# Varying a nanobody against a RelE/ParE family toxin

The target is a type II toxin-antitoxin system RelE/ParE family toxin from Pseudomonadota, possibly a single domain of it.

Target sequence: MPSVIVTQSARADLVRLREFLLEHSTQAANRFGRTLADVLDALAVNPRLGRPVESVVGLHRLVIPFGAAGYVLHYRYITDADGLFVLTIRHSREQGD

Starting nanobody, numbered sequentially along the chain: QVQLVESGGGSVQAGGSLRLSCAASGSTSRISARGWYRQAPGKQRELVAAIYNSGLALYADFVKGRFTISRDNAKNTVYLQMNSLKPEDTAVYYCKARVSITGNRRNTADYWGQGTQVTVSS

The two are predicted to dock like this:
Amino acid sequence: MPSVIVTQSARADLVRLREFLLEHSTQAANRFGRTLADVLDALAVNPRLGRPVESVVGLHRLVIPFGAAGYVLHYRYITDADGLFVLTIRHSREQGD
Amino acid sequence: QVQLVESGGGSVQAGGSLRLSCAASGSTSRISARGWYRQAPGKQRELVAAIYNSGLALYADFVKGRFTISRDNAKNTVYLQMNSLKPEDTAVYYCKARVSITGNRRNTADYWGQGTQVTVSS
């Protein structure tokens, strides 16, 4: 199983997303935390789960269902190091996909 | 110990549907995730779908909306609804359960069912 690393950029995304959810529903924010933990476990077990993005070697895109919309997670899987790096997490309605 | 029993496989023509079931028994309280994998002759076993205790469902890219994983916790059963089946979906489908050993993600065990054959003819 690869080491799963949440980068500084992804941690900043998580703080922002959690703060937004907390402003609307504490229950939604808590469910988001559990969902993210499950996503990280899923990636540790199945590092190629996300769709490959042709522009960058090892870059993958994973859609995470959550409520009516969801989130898009980008990660890079580095097979030589057996490492998986979560790069960004964005709400599905955010610009820049 | 966890035992998994798959059912619902069979033969169907292209475009058809099948529903697979996987009943879990034994020490099921610590199952953290359940999933479906498939293996065609001469190929490696590959993930089809997984479902987590949070309700998160994740799918391999090739599924693309054709399959749906769901669960009935009262029956300790997960399902795979397979629609719009193609000949390339022909494989043995295996149920997998991941069991979390107290408080540590690295202390897990995987249990597999016996497999159920799915055959899709043109």

All structures and binding outcomes here come from prediction, not measurement.

## CDR3 and the aromatic residues of CDR2

The first variant changes the binder's CDR3 with R98→Q, I101→L and R106→S. Set against the starting design, it is predicted to bind better. R98 grazes target M1 and V45, whereas Q98 grazes only V45. Positions 101 and 106 make no lasting contact before or after. Two positive charges leave the loop, but these sparse contacts do not explain the gain. All three changes are carried forward.

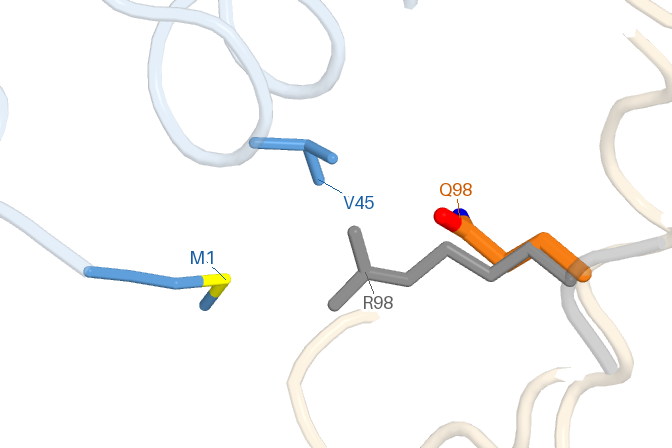
R98→Q beside target M1 and V45, with the old side chain in gray, the new one in orange and target residues in blue. Dashes in these pictures mark polar contacts in a single prediction; some don't hold up in repeat predictions, and the text doesn't count them.

Should Y52→K be made in CDR2, recognition of the target is expected to deteriorate sharply. The binder's Y52 rests against D38 and A42 on a target helix, and with lysine the model cannot place the binder reliably. A positive charge might seem a good match for D38, but a thin, flexible chain probably cannot replace the ring's broad surface. Y52 stays.

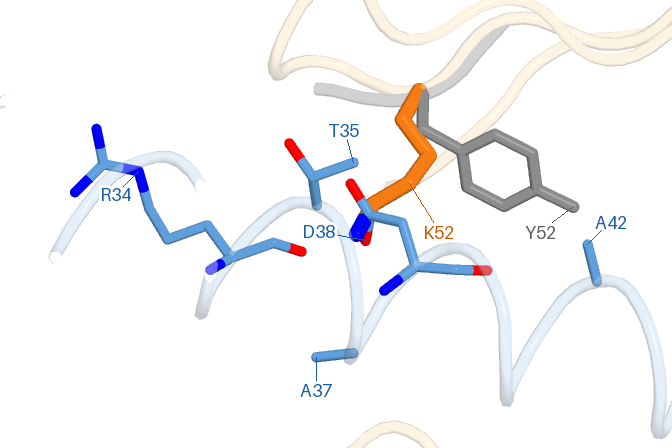
Y52→K laid onto the earlier design's pose, with target R34, T35, A37, D38 and A42.

Per the model, binding after the CDR2 changes Y52→T, N53→K and Y59→R falls far below that of the best design so far. No dependable pose emerges. N53 only brushes target D38, and Y59 only brushes target L49, so the larger contact at stake is that of Y52. Threonine is probably too short to cover D38 and A42, although the two new charges may also matter. The variant is dropped.

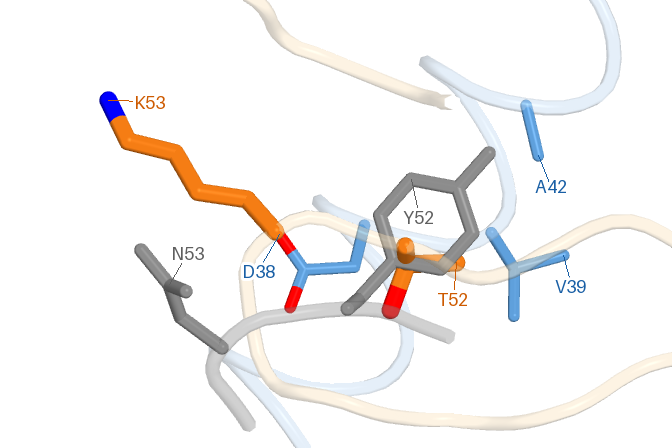
Y52→T and N53→K near target D38, V39 and A42.

The next variant pairs Y59→D in CDR2 with S100→R and G103→S in CDR3. Against the best design so far, its predicted binding is superior. S100 has no lasting contact, while R100 just reaches target D38 and D41. D59 brushes target L49 as the tyrosine did, and position 103 still makes no stable contact. A positive charge near two aspartates is a plausible source of the gain, but the contact is light and the change is not tested alone. All three are kept.

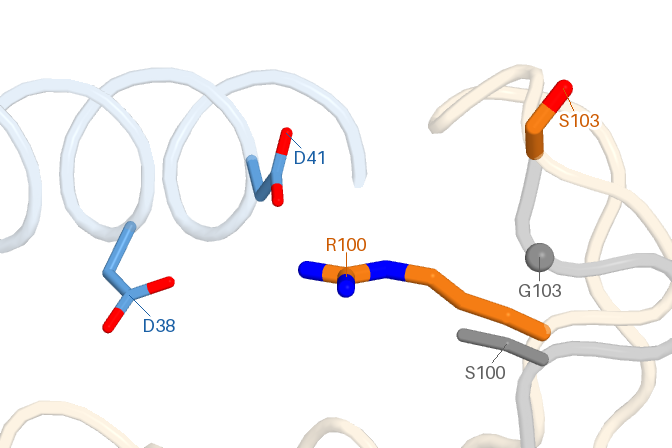
S100→R and G103→S, shown with target D38 and D41.

## Around the helix aspartates

If S54→D and L56→Y in CDR2 are combined with R105→S in CDR3, recognition is predicted to deteriorate greatly. In the best design so far, S54 sits against target R34 and hydrogen-bonds to D38, including through a backbone contact. L56 lies across target T35, D38 and V39, and R105 forms salt bridges with target D38 and D41. The variant has no trustworthy pose. It puts a negative charge beside D38, removes the salt-bridging arginine and enlarges residue 56, any of which could be responsible. It is set aside.

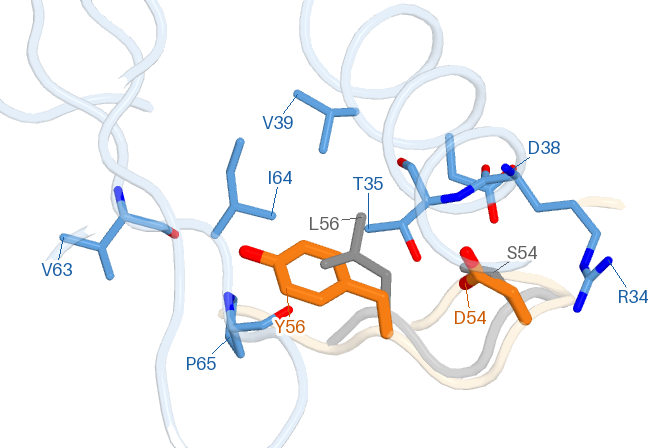
L56→Y and S54→D laid onto the earlier design's pose, with target residues including R34, T35, D38 and V39.

With Y52→F, N53→R and L56→W, all in CDR2, modelled binding moves steeply downward. The binder's position becomes uncertain. Phenylalanine keeps the ring that covers target D38 and A42 but lacks the hydroxyl. Arginine and tryptophan add considerable bulk near D38, so crowding against the helix is one possible cause. None of these changes is retained.

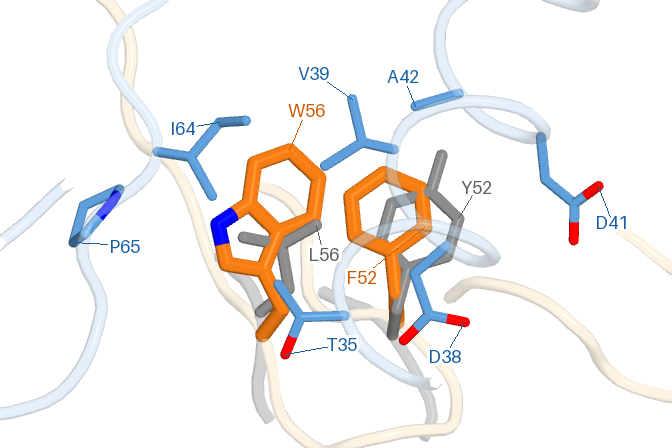
L56→W and Y52→F among target residues including T35, D38, V39 and A42.

A variant with S54→N in CDR2 and R100→N and R105→K in CDR3 is computed to bind far worse than the best design so far. The model settles on no clear pose. Lysine keeps the charge at 105, but it lacks the broad guanidinium group that may help arginine bridge target D38 and D41. Meanwhile, N100 removes the other positive charge near that pair, and N54 may not reproduce serine's hydrogen-bond geometry with D38. The variant is discarded.

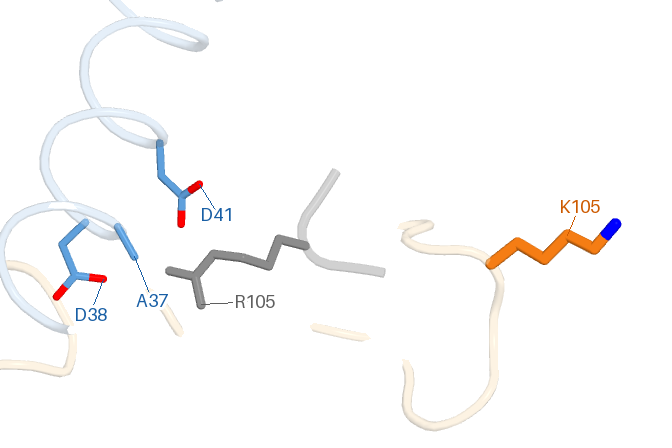
R105→K laid onto the earlier design's pose, beside target A37, D38 and D41.

Should Y52→R be made alone, recognition is expected to deteriorate severely. The ring's contact with target D38 and A42 gives way to an unresolved pose. Arginine offers a flat end group as well as a positive charge, yet it fares as poorly as lysine. These two single changes suggest that a charge complementing D38 cannot make up for tyrosine's fit. Y52 remains.

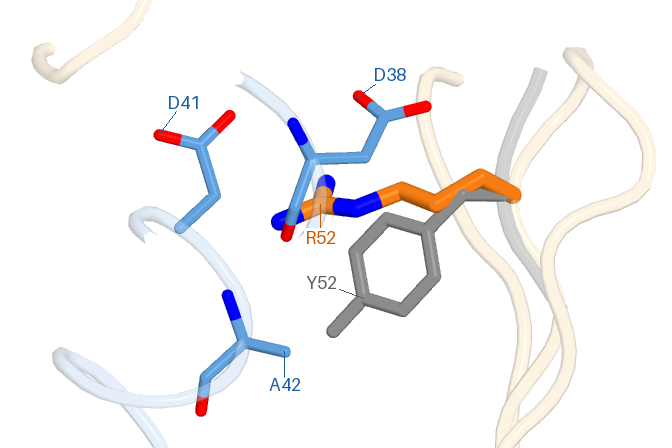
Y52→R laid onto the earlier design's pose, with target D38, D41 and A42.

Per the model, combining Y52→F and L56→W in CDR2 with R100→Y in CDR3 sends binding far downward. Again the binder cannot be placed with confidence. The same CDR2 pair now fares badly with N53 intact, which points toward the altered fit over target T35, D38, V39 and A42. Losing R100's charge near D38 and D41 could contribute too. The changes are not adopted.

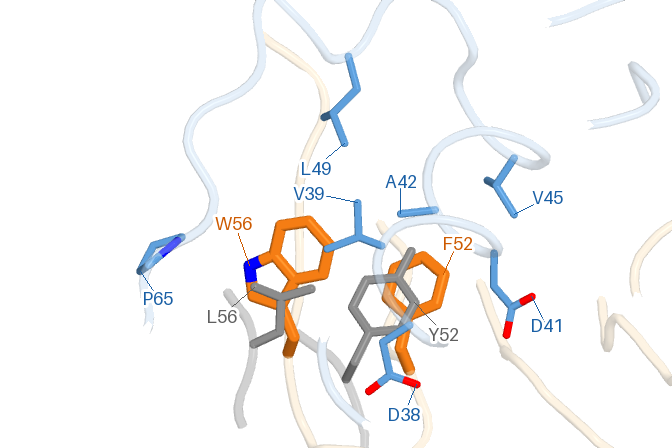
L56→W and Y52→F with target residues including D38, V39, D41 and A42.

The variant with S54→R and D59→Y in CDR2 and S103→D in CDR3 is set against the best design so far, and its predicted binding is much inferior. Locally, R54 looks attractive. It lies against target R34, A37 and D38, keeps the backbone hydrogen bond to D38 and forms salt bridges with D38 and D41. Y59 loses the light contact with target L49, and D103 makes no lasting contact.

The whole binder shifts, however. Its G55 and L56 gain backbone hydrogen bonds to target D38, and Q98 settles against target V45. In exchange, framework Y37 loses its hydrogen bond to target N46, framework L47 leaves that same residue, and L56 leaves target T35. The new salt bridges apparently do not make up for the contacts given up elsewhere, and the variant is dropped.

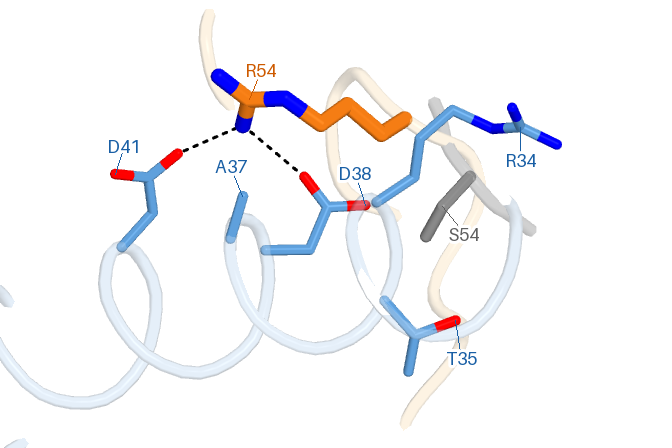
S54→R with target R34, T35, A37, D38 and D41.

## The helix face and its flanks

Should A57→T in CDR2 be made with Q98→K and N104→S in CDR3, recognition is predicted to deteriorate greatly. No reliable pose results, even though A57 only grazes P65 on a target strand, Q98 only grazes target V45, and N104 has no stable contact. Position 98 regains a positive charge, and threonine adds a branch near P65, but the contacts do not account for so large a loss. The best design so far stands.

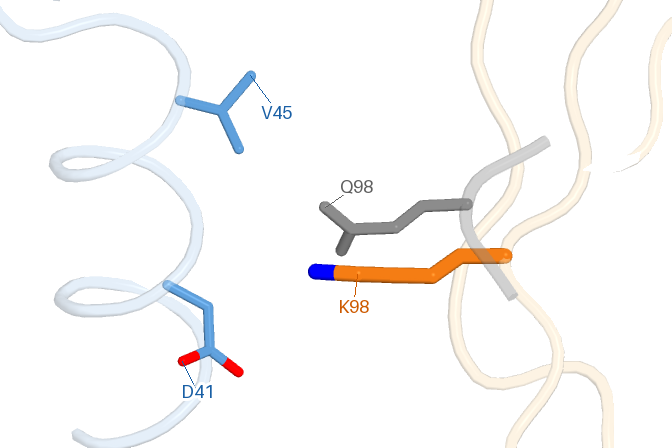
Q98→K near target D41 and V45.

After Y52→F and L56→M in CDR2 and R105→Y in CDR3, computed binding moves far downward. The model finds no convincing placement. Methionine is close to leucine in size, so bulk at 56 is a less likely explanation here. Tyrosine at 105 cannot form salt bridges with target D38 and D41, and the hydroxyl at 52 is missing again. The variant is left behind.

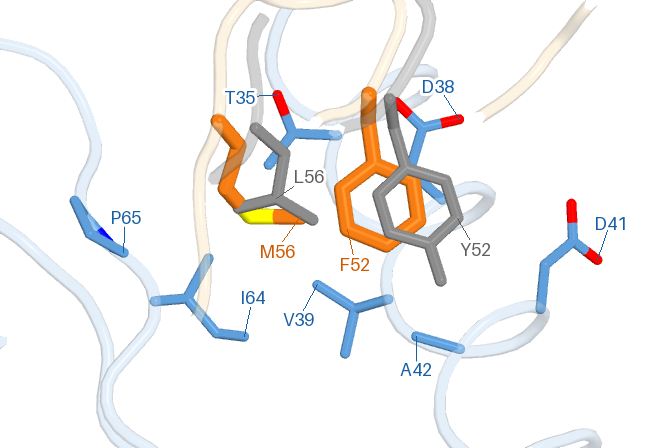
L56→M and Y52→F with target residues including T35, D38, V39 and A42.

The variant carrying Y52→F, S54→V and R105→Y is likewise predicted to be far inferior to the best design so far. Its pose is undetermined. All three binder positions normally meet target D38, and valine has no hydroxyl to hydrogen-bond with it. Stripping polar partners from a carboxylate probably makes it costly to bury. Because Y52→F never appears alone, its own effect remains unknown. These changes are dropped.

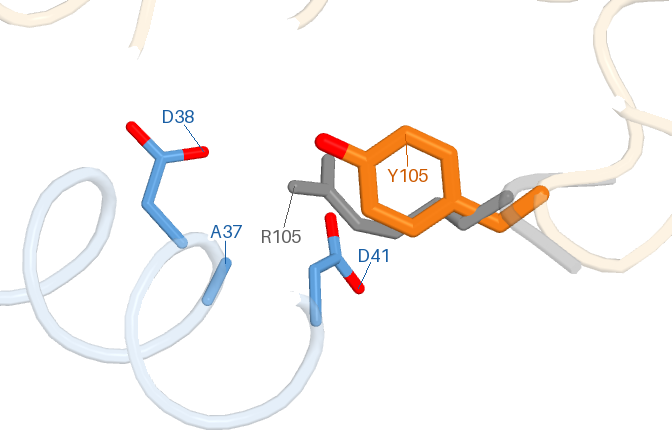
R105→Y laid onto the earlier design's pose, beside target A37, D38 and D41.

If CDR2 takes Y52→S, L56→V and D59→Y together, recognition is expected to deteriorate sharply. No firm pose is obtained. Serine keeps a hydroxyl but gives up the ring over target D38 and A42. Valine shortens the side chain facing target T35, D38 and V39, and Y59 restores the starting residue near target L49. Ring loss would fit the earlier results at 52, though this variant cannot separate the causes. It is not kept.

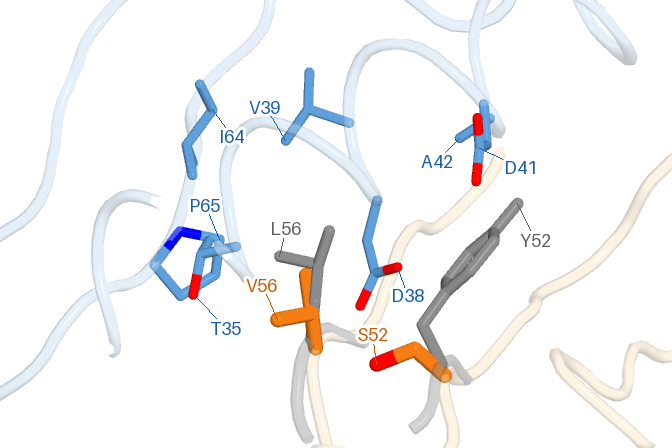
L56→V and Y52→S laid onto the earlier design's pose, with target residues including T35, D38, V39 and A42.

Per the model, binding after L58→R in CDR2 and R105→Y and S106→T in CDR3 drops far below that of the best design so far. The binder has no well-defined position. L58 makes a hydrophobic contact with L49 in a target loop, which a charged arginine probably suits poorly. The salt bridges from R105 to target D38 and D41 are also forfeited, while S106 only brushes target M1. The variant is discarded.

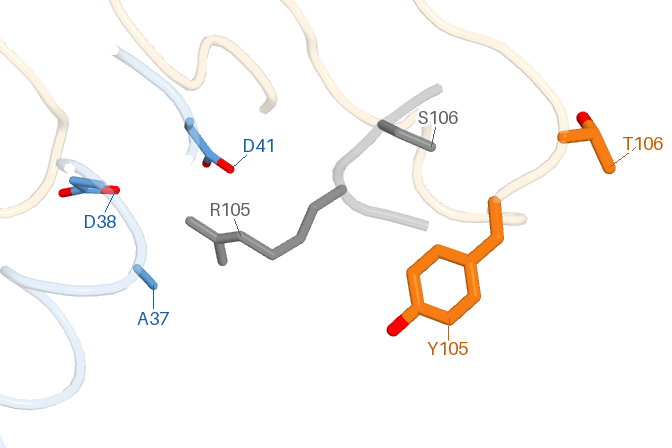
R105→Y and S106→T laid onto the earlier design's pose, with target A37, D38 and D41.

When L56→V alone is set against the best design so far, its predicted binding is superior. Leucine touches target T35, D38 and V39, whereas valine keeps only T35. The binder's L58 now reaches V39, and its K64 no longer lies close to the like-charged target R51. The smaller side chain seems to let the binder settle more comfortably. This also suggests that Y52→S or D59→Y lay behind the earlier loss in the variant containing V56. The change is kept.

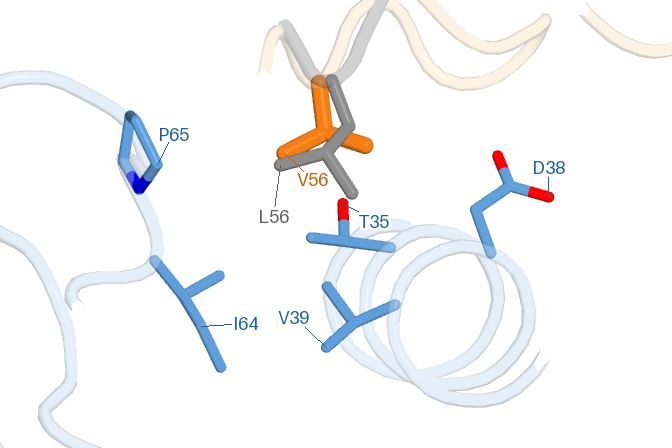
L56→V with target T35, D38, V39, I64 and P65.

## What the target wants from a binder

The best design overall carries L56→V, Y59→D, R98→Q, S100→R, I101→L, G103→S and R106→S. It has a confidently modelled interface and is predicted to bind far better than the starting nanobody.

Final sequence: QVQLVESGGGSVQAGGSLRLSCAASGSTSRISARGWYRQAPGKQRELVAAIYNSGVALDADFVKGRFTISRDNAKNTVYLQMNSLKPEDTAVYYCKAQVRLTSNRSNTADYWGQGTQVTVSS

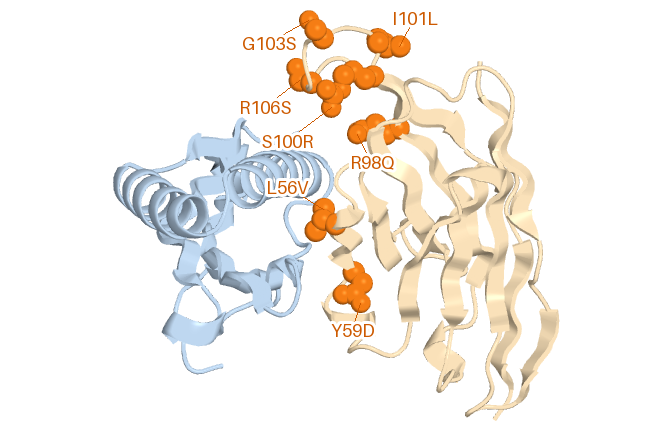
The final complex, with the target in pale blue, the binder in pale orange and side chains that differ from the start as orange spheres.

The predictions favor a binder that covers the target helix around D38, D41 and A42 while staying in touch with the loop residues N46, L49 and R51. The clearest preferences, each backed by single changes, are for tyrosine over lysine or arginine at binder position 52, against D38 and A42, and for valine over leucine at 56, against T35.

The favored designs also keep a small hydrogen-bonding serine at 54 for target D38 and an arginine at 105 for D38 and D41. Every replacement at these positions fares badly, though always alongside other changes. An arginine at 100 may add some attraction to the same aspartates. The binder's hydrophobic L58 meets target V39 and L49, its framework Y37 and L47 hold target N46, and its D61 forms a salt bridge with target R51.

The predictions argue against giving up the ring at 52 and, less directly, against enlarging 54 or 56 or placing a charge at 58. They also caution against gaining salt bridges on the helix at the price of the framework's hold on target N46.